Researcher: The target is a cold-shock DNA-binding domain protein.

Target sequence: MQATVSRYDEASRSGTVLTDTGVEYPFSAGEMAGTPVRSFRTGQRVRIETSGSGAGTVISKIDFITLH

Starting binder: SELDEKLDEIQNLLEELKSEDKRIKALYRIFLYALSQEDEEFAIDFKGFARLFRAIFGGSNDERIRRIIEIMDEIEYEFLQ

Here is the predicted structure of the unmutated complex.
């Protein structure tokens, strides 16, 4: 699914994304598979995959959609 | 400038709304980041903000939200092509 980075802290390499349906998920770039780029920015458009359900839903993958 | 006045109006409305809705608080961070960009980067980031705002709030009946959408339409049409 598609989302947008809503917060990113370069020092911790962690942040949040906001989905097109208004759901916010936390992520850590240092722990994500399949992303060779280690730096995100607020406003960055991304493709995410999630695992689990309900309150246990977590991001399992995050990739850039558009390079900047 | 006319663009700056329109952006200020959006910012004021977002500041009012962000205490009422955490999704608007997240969108506000995206909006502020777009404002920190220049030229082409501003246009790209503002369009991204506008798209996401419409995706989440396009069906809202809140007059402040509808006003934000109206101003975003004006900015994109008049200044960002």
């Amino acid at each position: 699914m598609q989302a947008t980075v809503s917060r990113y802290d370069e020092a911790s390499r962690s942040g949040t994304v906001l989905t097109d349906t208004g759901v916010e998920y936390p992520f850590s770039a240092g722990e994500m598979a399949g992303t060779p780029v280690r730096s995100f920015r607020t406003g960055q458009r991304v493709r995410i995959e999630t695992s689990g359900s309900g309150a246990g839903t977590v991001i399992s993958k995050i990739d850039f959609i558009t390079l900047h | 400038s006319e663009l700056d006045e329109k952006l200020d109006e959006i910012q004021n409305l977002l500041e009012e709304l962000k205490s009422e809705d955490k999704r608007i608080k997240a969108l506000y961070r995206i909006f502020l980041y777009a404002l920190s960009q220049e030229d082409e980067e501003f246009a790209i980031d503002f369009k991204g903000f506008a798209r996401l705002f419409r995706a989440i709030f396009g069906g809202s009946n809140d007059e402040r939200i509808r006003r934000i959408i109206e101003i975003m339409d004006e900015i994109e049409y008049e200044f960002l092509q």

Modeller: Every structure and outcome here is a prediction, and none comes from an experiment.

Researcher: The first mutant carries G48S in binder helix 3 and M72I in helix 4. Neither original residue has a steady target contact. Do they push affinity up or down?

Modeller: Down, by prediction, so the starting binder remains the working design. The mutant has no reliable binding pose, which leaves no contacts to explain the drop.

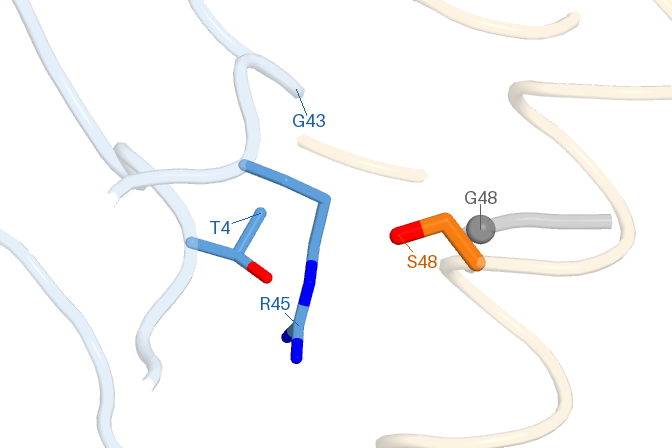
Binder replacement G48S near target T4, G43 and R45, with the old side chain gray, the new one orange and target residues blue. Each close-up shows one of several predicted models, with close polar atoms joined by dashes; some don't hold up in repeat predictions, and the text doesn't count them.

Researcher: Next, G48S comes with E38P, at a binder loop position that also lacks steady contact. Does this mutant bind more tightly or more loosely than the working design?

Modeller: More loosely, the prediction says, and its placement is uncertain. The shared serine is a suspect, but proline restricts the backbone and could also disturb the loop.

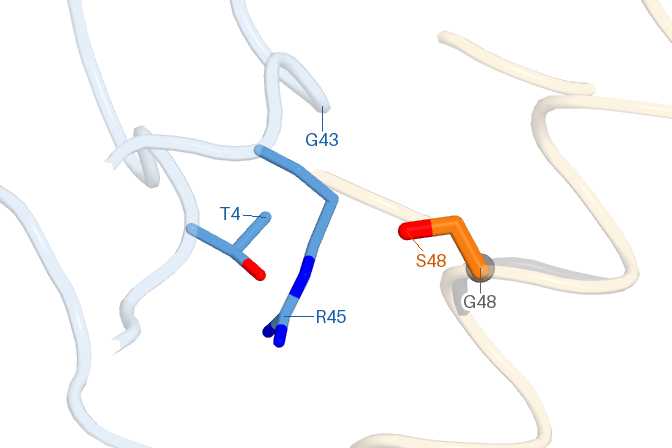
Binder replacement G48S beside target T4, G43 and R45.

Researcher: In helix 3, binder L52 rests against target T4 and D20, and binder I56 against target L18 and G22. Should L52Y with I56L be avoided?

Modeller: Yes, predicted binding drops sharply, and no dependable pose emerges. Tyrosine may be too bulky for its site, while leucine branches differently from isoleucine and may fit less well.

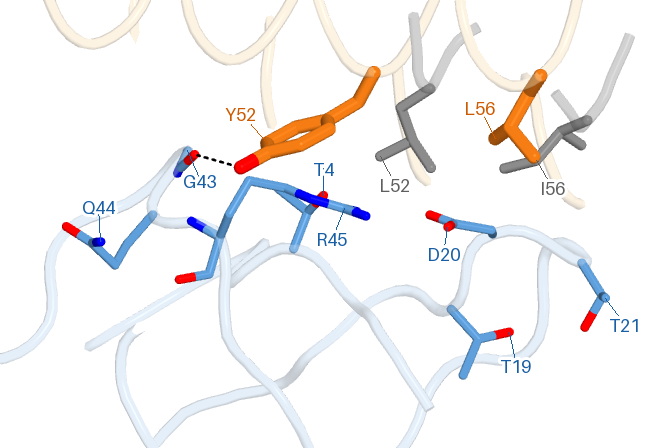
Binder replacements L52Y and I56L with target T4, D20, T21 and R45.

Researcher: Binder R23, in helix 2, touches target G22, as binder I56 does. Which way do R23Y and I56Y move affinity?

Modeller: Far down in the prediction, with no clear docking position. Glycine has no side chain, so target G22 allows a close approach that two aromatic rings might obstruct.

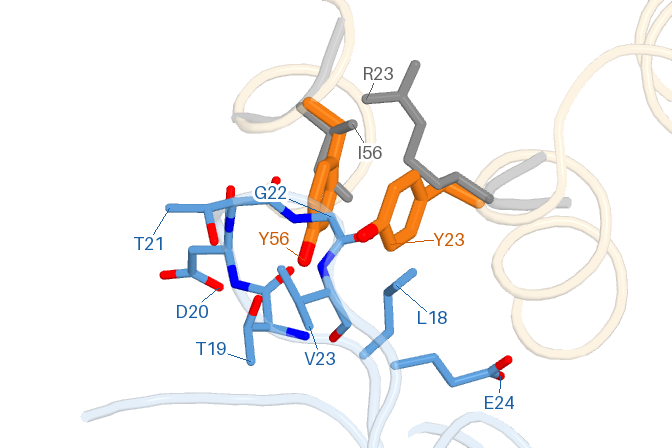
Binder replacements R23Y and I56Y, laid onto the earlier pose, near target L18, G22 and E24.

Researcher: Binder K18, in helix 1, has no steady contact, while binder Y33, in helix 2, lies against target R41 and T42. Is binding tighter or looser with K18E and Y33N?

Modeller: Neither; it is predicted to be about the same, and the working design stays. Binder E18 remains out of contact. Binder N33 touches target T42 and hydrogen bonds to its backbone, perhaps making up for the lost ring.

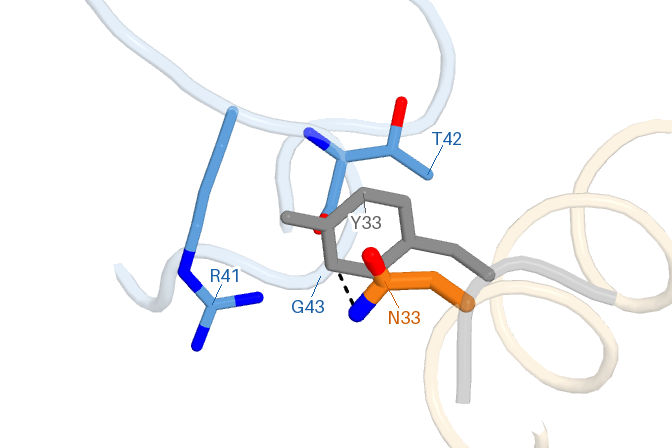
Binder replacement Y33N beside target R41, T42 and G43.

Researcher: Should R23K with I56N be avoided, at the two binder positions that meet target G22?

Modeller: Yes, computed binding falls a long way, and the pose is unresolved. Asparagine is probably a poor partner for the hydrophobic target L18. Lysine keeps arginine's charge but not its shape, so it may contribute too.

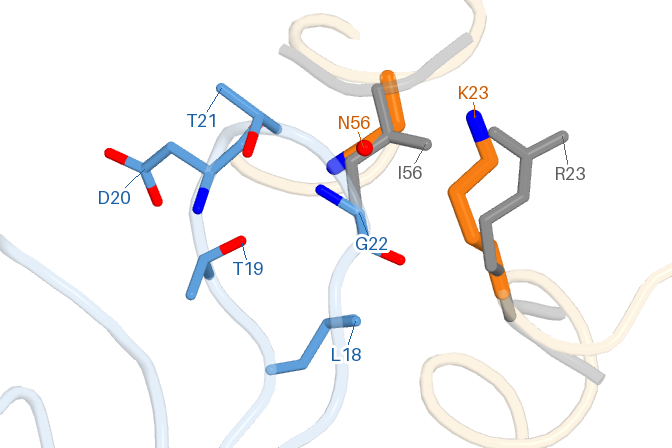
Binder replacements R23K and I56N near target L18, D20 and G22.

Researcher: Binder R51 forms a salt bridge with target D20 and lies near the like charge of target R45. Binder L52 contacts target T4 and D20. Do R51Q and L52H raise or lower affinity?

Modeller: They lower predicted affinity, leaving no trustworthy pose. Glutamine would ease the repulsion but give up the salt bridge, and the histidine ring may fit awkwardly.

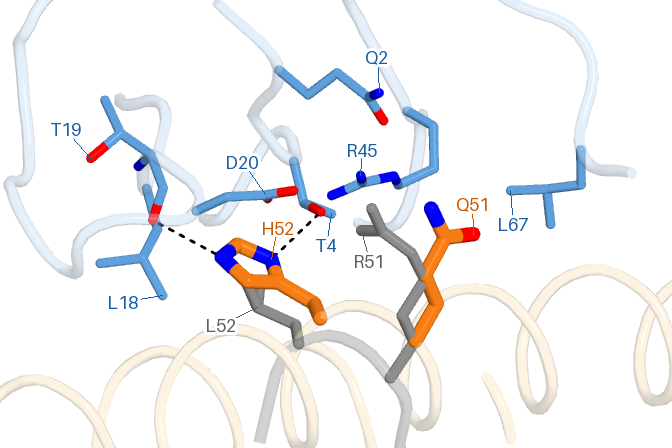
Binder replacements R51Q and L52H with target Q2, T4, D20 and R45.

Researcher: Binder I44, in helix 3, makes no lasting contact, whereas binder I56 meets target L18 and G22. Does the mutant with I44D and I56F hold more tightly or more loosely?

Modeller: More loosely, as modelled, with uncertain placement. Phenylalanine is still hydrophobic, so shape may matter at 56, although aspartate could also destabilize the helix.

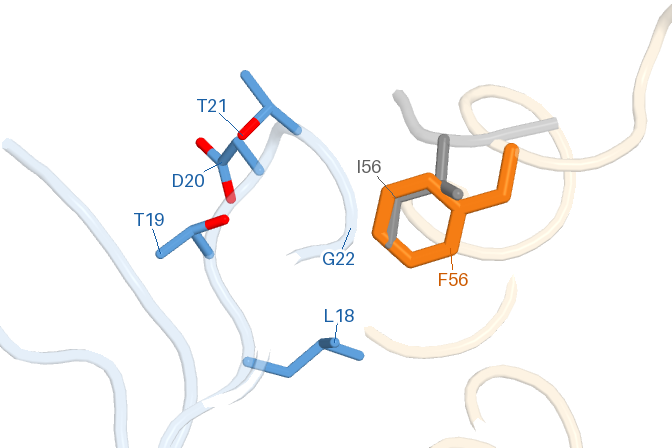
Binder replacement I56F near target L18, D20 and G22.

Researcher: Should R23L with I44Y be avoided? Of the original binder residues, only R23 has a steady partner, target G22.

Modeller: Yes, binding is expected to be much weaker, and no pose is convincing. Binder I56 is intact here, which hints that the arginine matters in itself, but the new tyrosine could also be responsible.

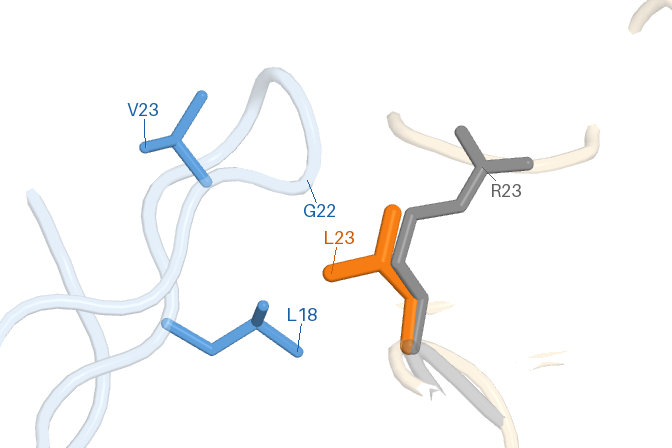
Binder replacement R23L, laid onto the earlier pose, with target L18, G22 and V23.

Researcher: Binder R29 lies against target R7 and forms a salt bridge with target E24. Binder D45 forms another with target R41. Does affinity go up or down with R29N and D45W?

Modeller: Steeply down, by prediction, without a settled pose. Both new side chains are neutral, so the loss of two charge pairs is a likely cause.

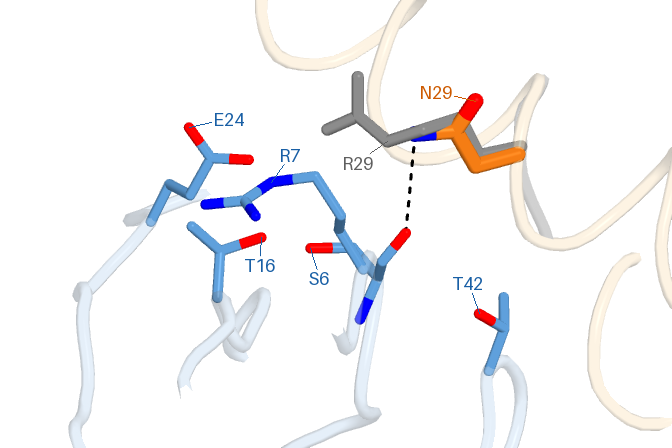
Binder replacement R29N among target S6, R7 and E24.

Researcher: Binder A55 only grazes target D20, and its neighbour I56 sits on target L18 and G22. Do A55I and I56Y tighten or loosen binding?

Modeller: They loosen it greatly in the prediction, and the mutant cannot be placed reliably. Enlarging two adjacent side chains may hold helix 3 off the target.

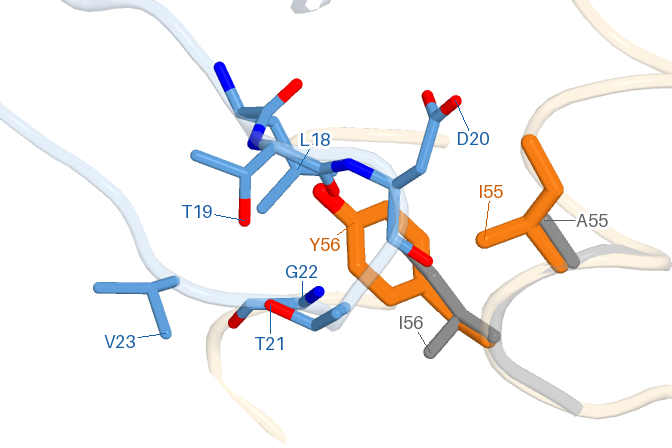
Binder replacements A55I and I56Y, laid onto the earlier pose, near target L18, D20 and G22.

Researcher: Should D39E with I56L be avoided? Binder D39 is a loop residue without steady contact, and binder I56 covers target L18 and G22.

Modeller: Yes, modelled binding drops. Binder L56 touches target T21 and G22, leaving target L18, and binder L52 loses its packing against target T4 and D20. Moving one branch of a side chain may be enough to shift how the helix sits.

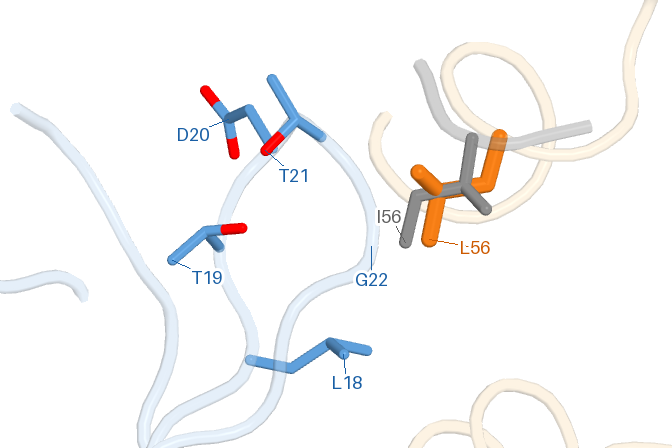
Binder replacement I56L with target L18, T21 and G22.

Researcher: In helix 2, binder I30 rests on target T4 and S6, and binder Y33 on target R41 and T42. Where do I30R and Y33R take affinity?

Modeller: Far down, as computed, with no credible pose. Arginine at 30 may bury a charge against the target strand, while arginine at 33 could repel target R41.

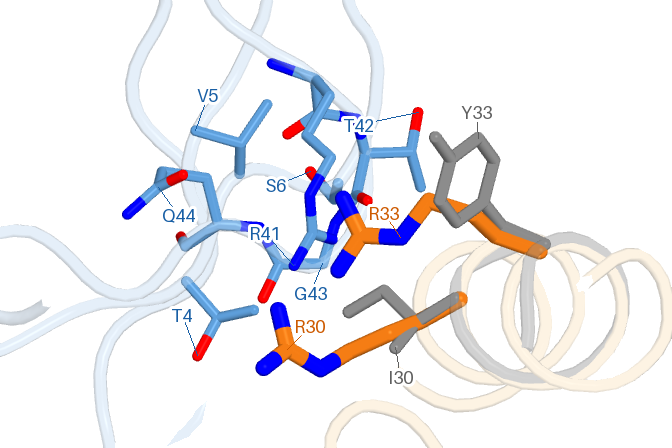
Binder replacements I30R and Y33R, laid onto the earlier pose, near target T4, S6, R41 and T42.

Researcher: Binder G48 has no steady partner, and binder L52 leans on target T4 and D20. Does a mutant with G48S and L52S bind more tightly or more loosely?

Modeller: Much more tightly, by prediction, and it becomes the working design. Binder S48 hydrogen bonds to the backbone of target G43 and lies against target R45, while binder S52 just brushes target T4, L18, D20 and R45. Binder A26 gains packing with target L18 and E24, and binder A55 with target D20, though binder Y33 loses target R41.

Both earlier G48S mutants kept leucine at 52. Shrinking it may let the helices settle closer and bring binder S48 within bonding reach, but neither replacement appears alone, so the credit goes to the pair.

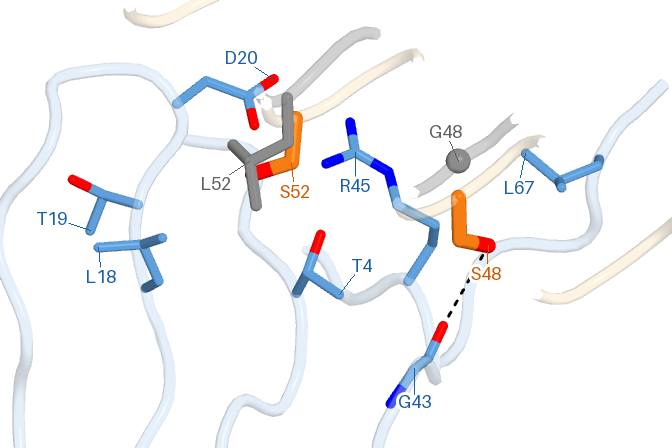
Binder replacements G48S and L52S with target T4, D20, G43 and R45.

Researcher: In this working design, binder R51 hydrogen bonds to target Q2 and remains near target R45, while binder A55 presses on target D20. Should R51A with A55G be avoided?

Modeller: Yes, predicted binding falls heavily. Binder A51 hardly reaches target R45, and binder G55 only skims target D20. Binder I56 gains a backbone-to-backbone hydrogen bond with target D20, but binder A26 loses target L18 and E24. Lost contacts apparently outweigh any relief from repulsion, and glycine may loosen the helix.

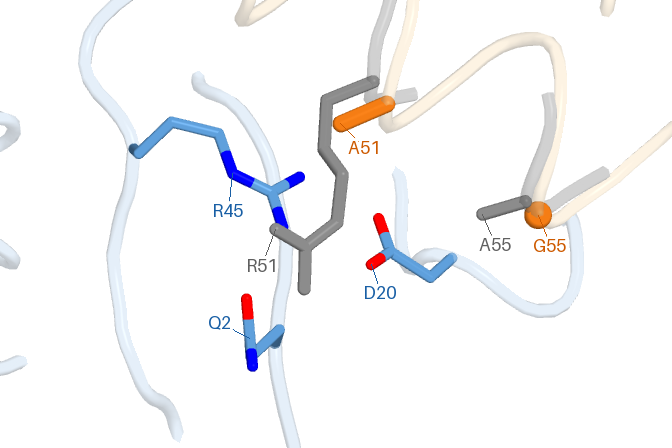
Binder replacements R51A and A55G near target Q2, D20 and R45.

Researcher: Binder A26 sits against target L18 and E24, and binder S48 engages target G43 and R45. Do A26G and S48F push affinity up or down?

Modeller: Down by a wide margin in the prediction, with the pose undetermined. Glycine removes the packing methyl group, and phenylalanine probably crowds the site while giving up serine's hydrogen bond.

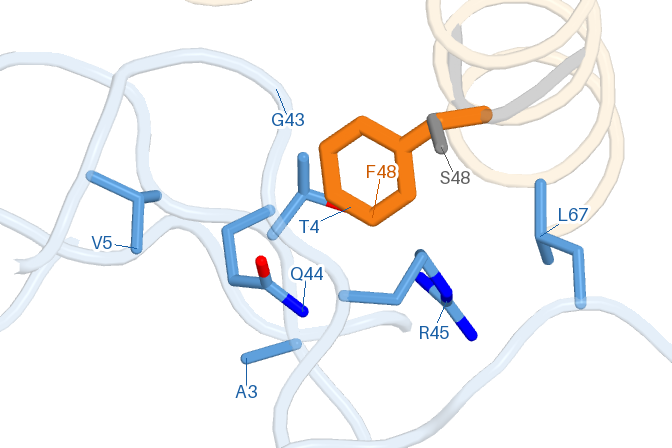
Binder replacement S48F, laid onto the earlier pose, with target T4, G43 and R45.

Researcher: Binder Y33 now touches only target T42, and binder I69, in helix 4, has no steady contact. Is binding tighter or looser with Y33N and I69L?

Modeller: Tighter, as modelled, and both join the working design. Binder N33 keeps the contact with target T42 and adds a hydrogen bond to its backbone. Binder L69 stays out of contact, and binder A26 loses target E24.

Y33N was neutral alongside K18E. It may pay off here because the tyrosine had already lost target R41, but an indirect effect of either accompanying replacement is also possible.

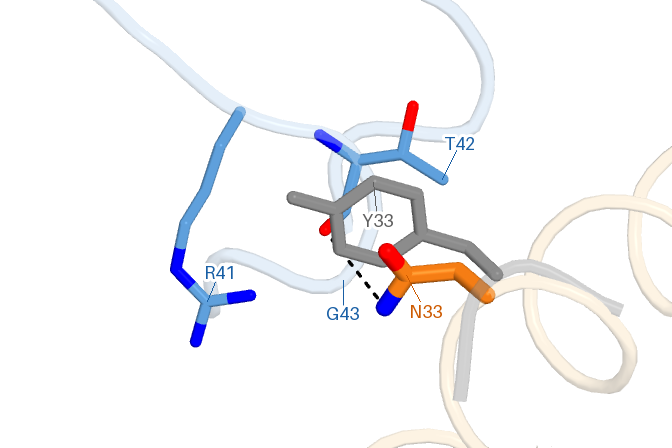
Binder replacement Y33N with target R41, T42 and G43.

Researcher: Should A26H with D45L be avoided? Binder A26 contacts target L18, and binder D45 pairs with target R41.

Modeller: Yes, expected binding is far weaker, and no reliable pose appears. Histidine may not fit the space that alanine fills, and leucine cannot keep the salt bridge.

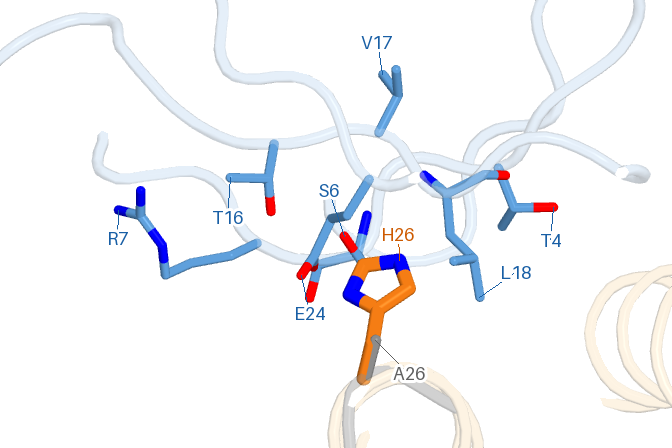
Binder replacement A26H, laid onto the earlier pose, near target T16, L18 and E24.

Researcher: Binder R29 now hydrogen bonds to the backbone of target S6 and pairs with target E24. Binder S52 lightly touches target T4, L18, D20 and R45. Do R29Q and S52M raise or lower affinity?

Modeller: They lower predicted affinity greatly, so the working design stays. The pose is uncertain, but glutamine cannot form the salt bridge, and methionine may restore the bulk that seemed to prevent a close approach.

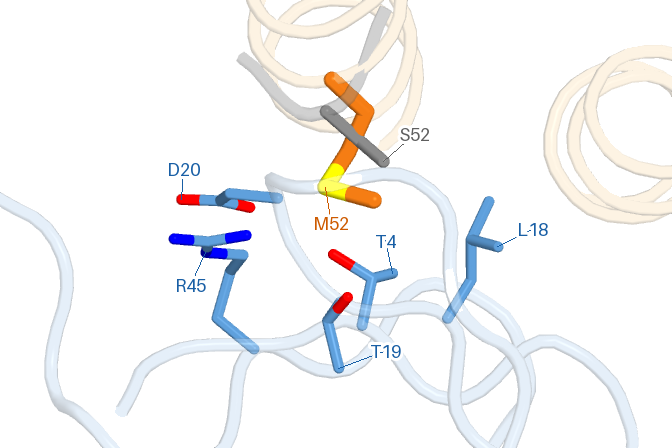
Binder replacement S52M among target T4, L18, D20 and R45.

Researcher: Which design is best overall?

Modeller: The one carrying Y33N, G48S, L52S and I69L. It is predicted to bind far better than the starting binder, with a well-defined interface.

Final sequence: SELDEKLDEIQNLLEELKSEDKRIKALYRIFLNALSQEDEEFAIDFKSFARSFRAIFGGSNDERIRRILEIMDEIEYEFLQ

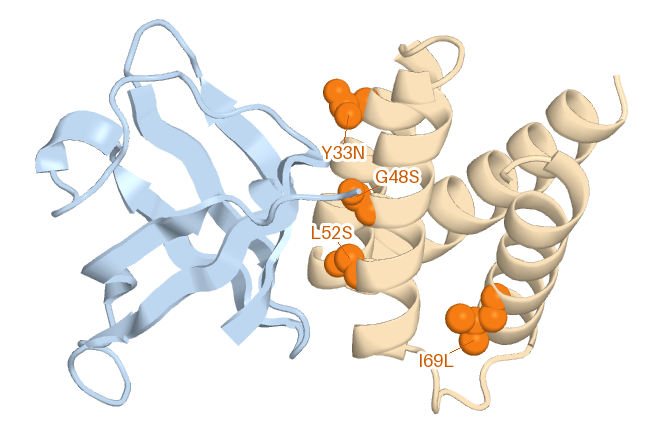
The whole final complex, with the target pale blue, the binder pale orange and side chains that differ from the start as orange spheres.

Researcher: What does this target want from a binder?

Modeller: The predictions favor binder helices 2 and 3 lying close against the target's strands and loops. Binder A26, L27 and I56 offer hydrophobic surfaces to target L18, binder I30 covers target T4 and S6, and binder R23 and I56 meet target G22. Small side chains are favored at several binder positions: alanine at 26 and 55, and serine at 48 and 52 together.

Short polar side chains suit the target's loop and adjoining strand, with binder N33 and S48 bonding to the backbones of target T42 and G43. Complementary charges complete the interface, as binder R29, D45 and R51 pair with target E24, R41 and D20, respectively.

The predictions disfavor bulk at binder positions 26, 48, 52 and 55, glycine in place of either alanine, arginines at 30 and 33, and removal of the salt bridges. Every mutant that replaces binder R23 or I56 also fares worse, even with a similar side chain. Since all replacements come in pairs, these preferences for single positions remain inferences, but together they favor a close fit, hydrogen bonds to the target backbone and matched charges.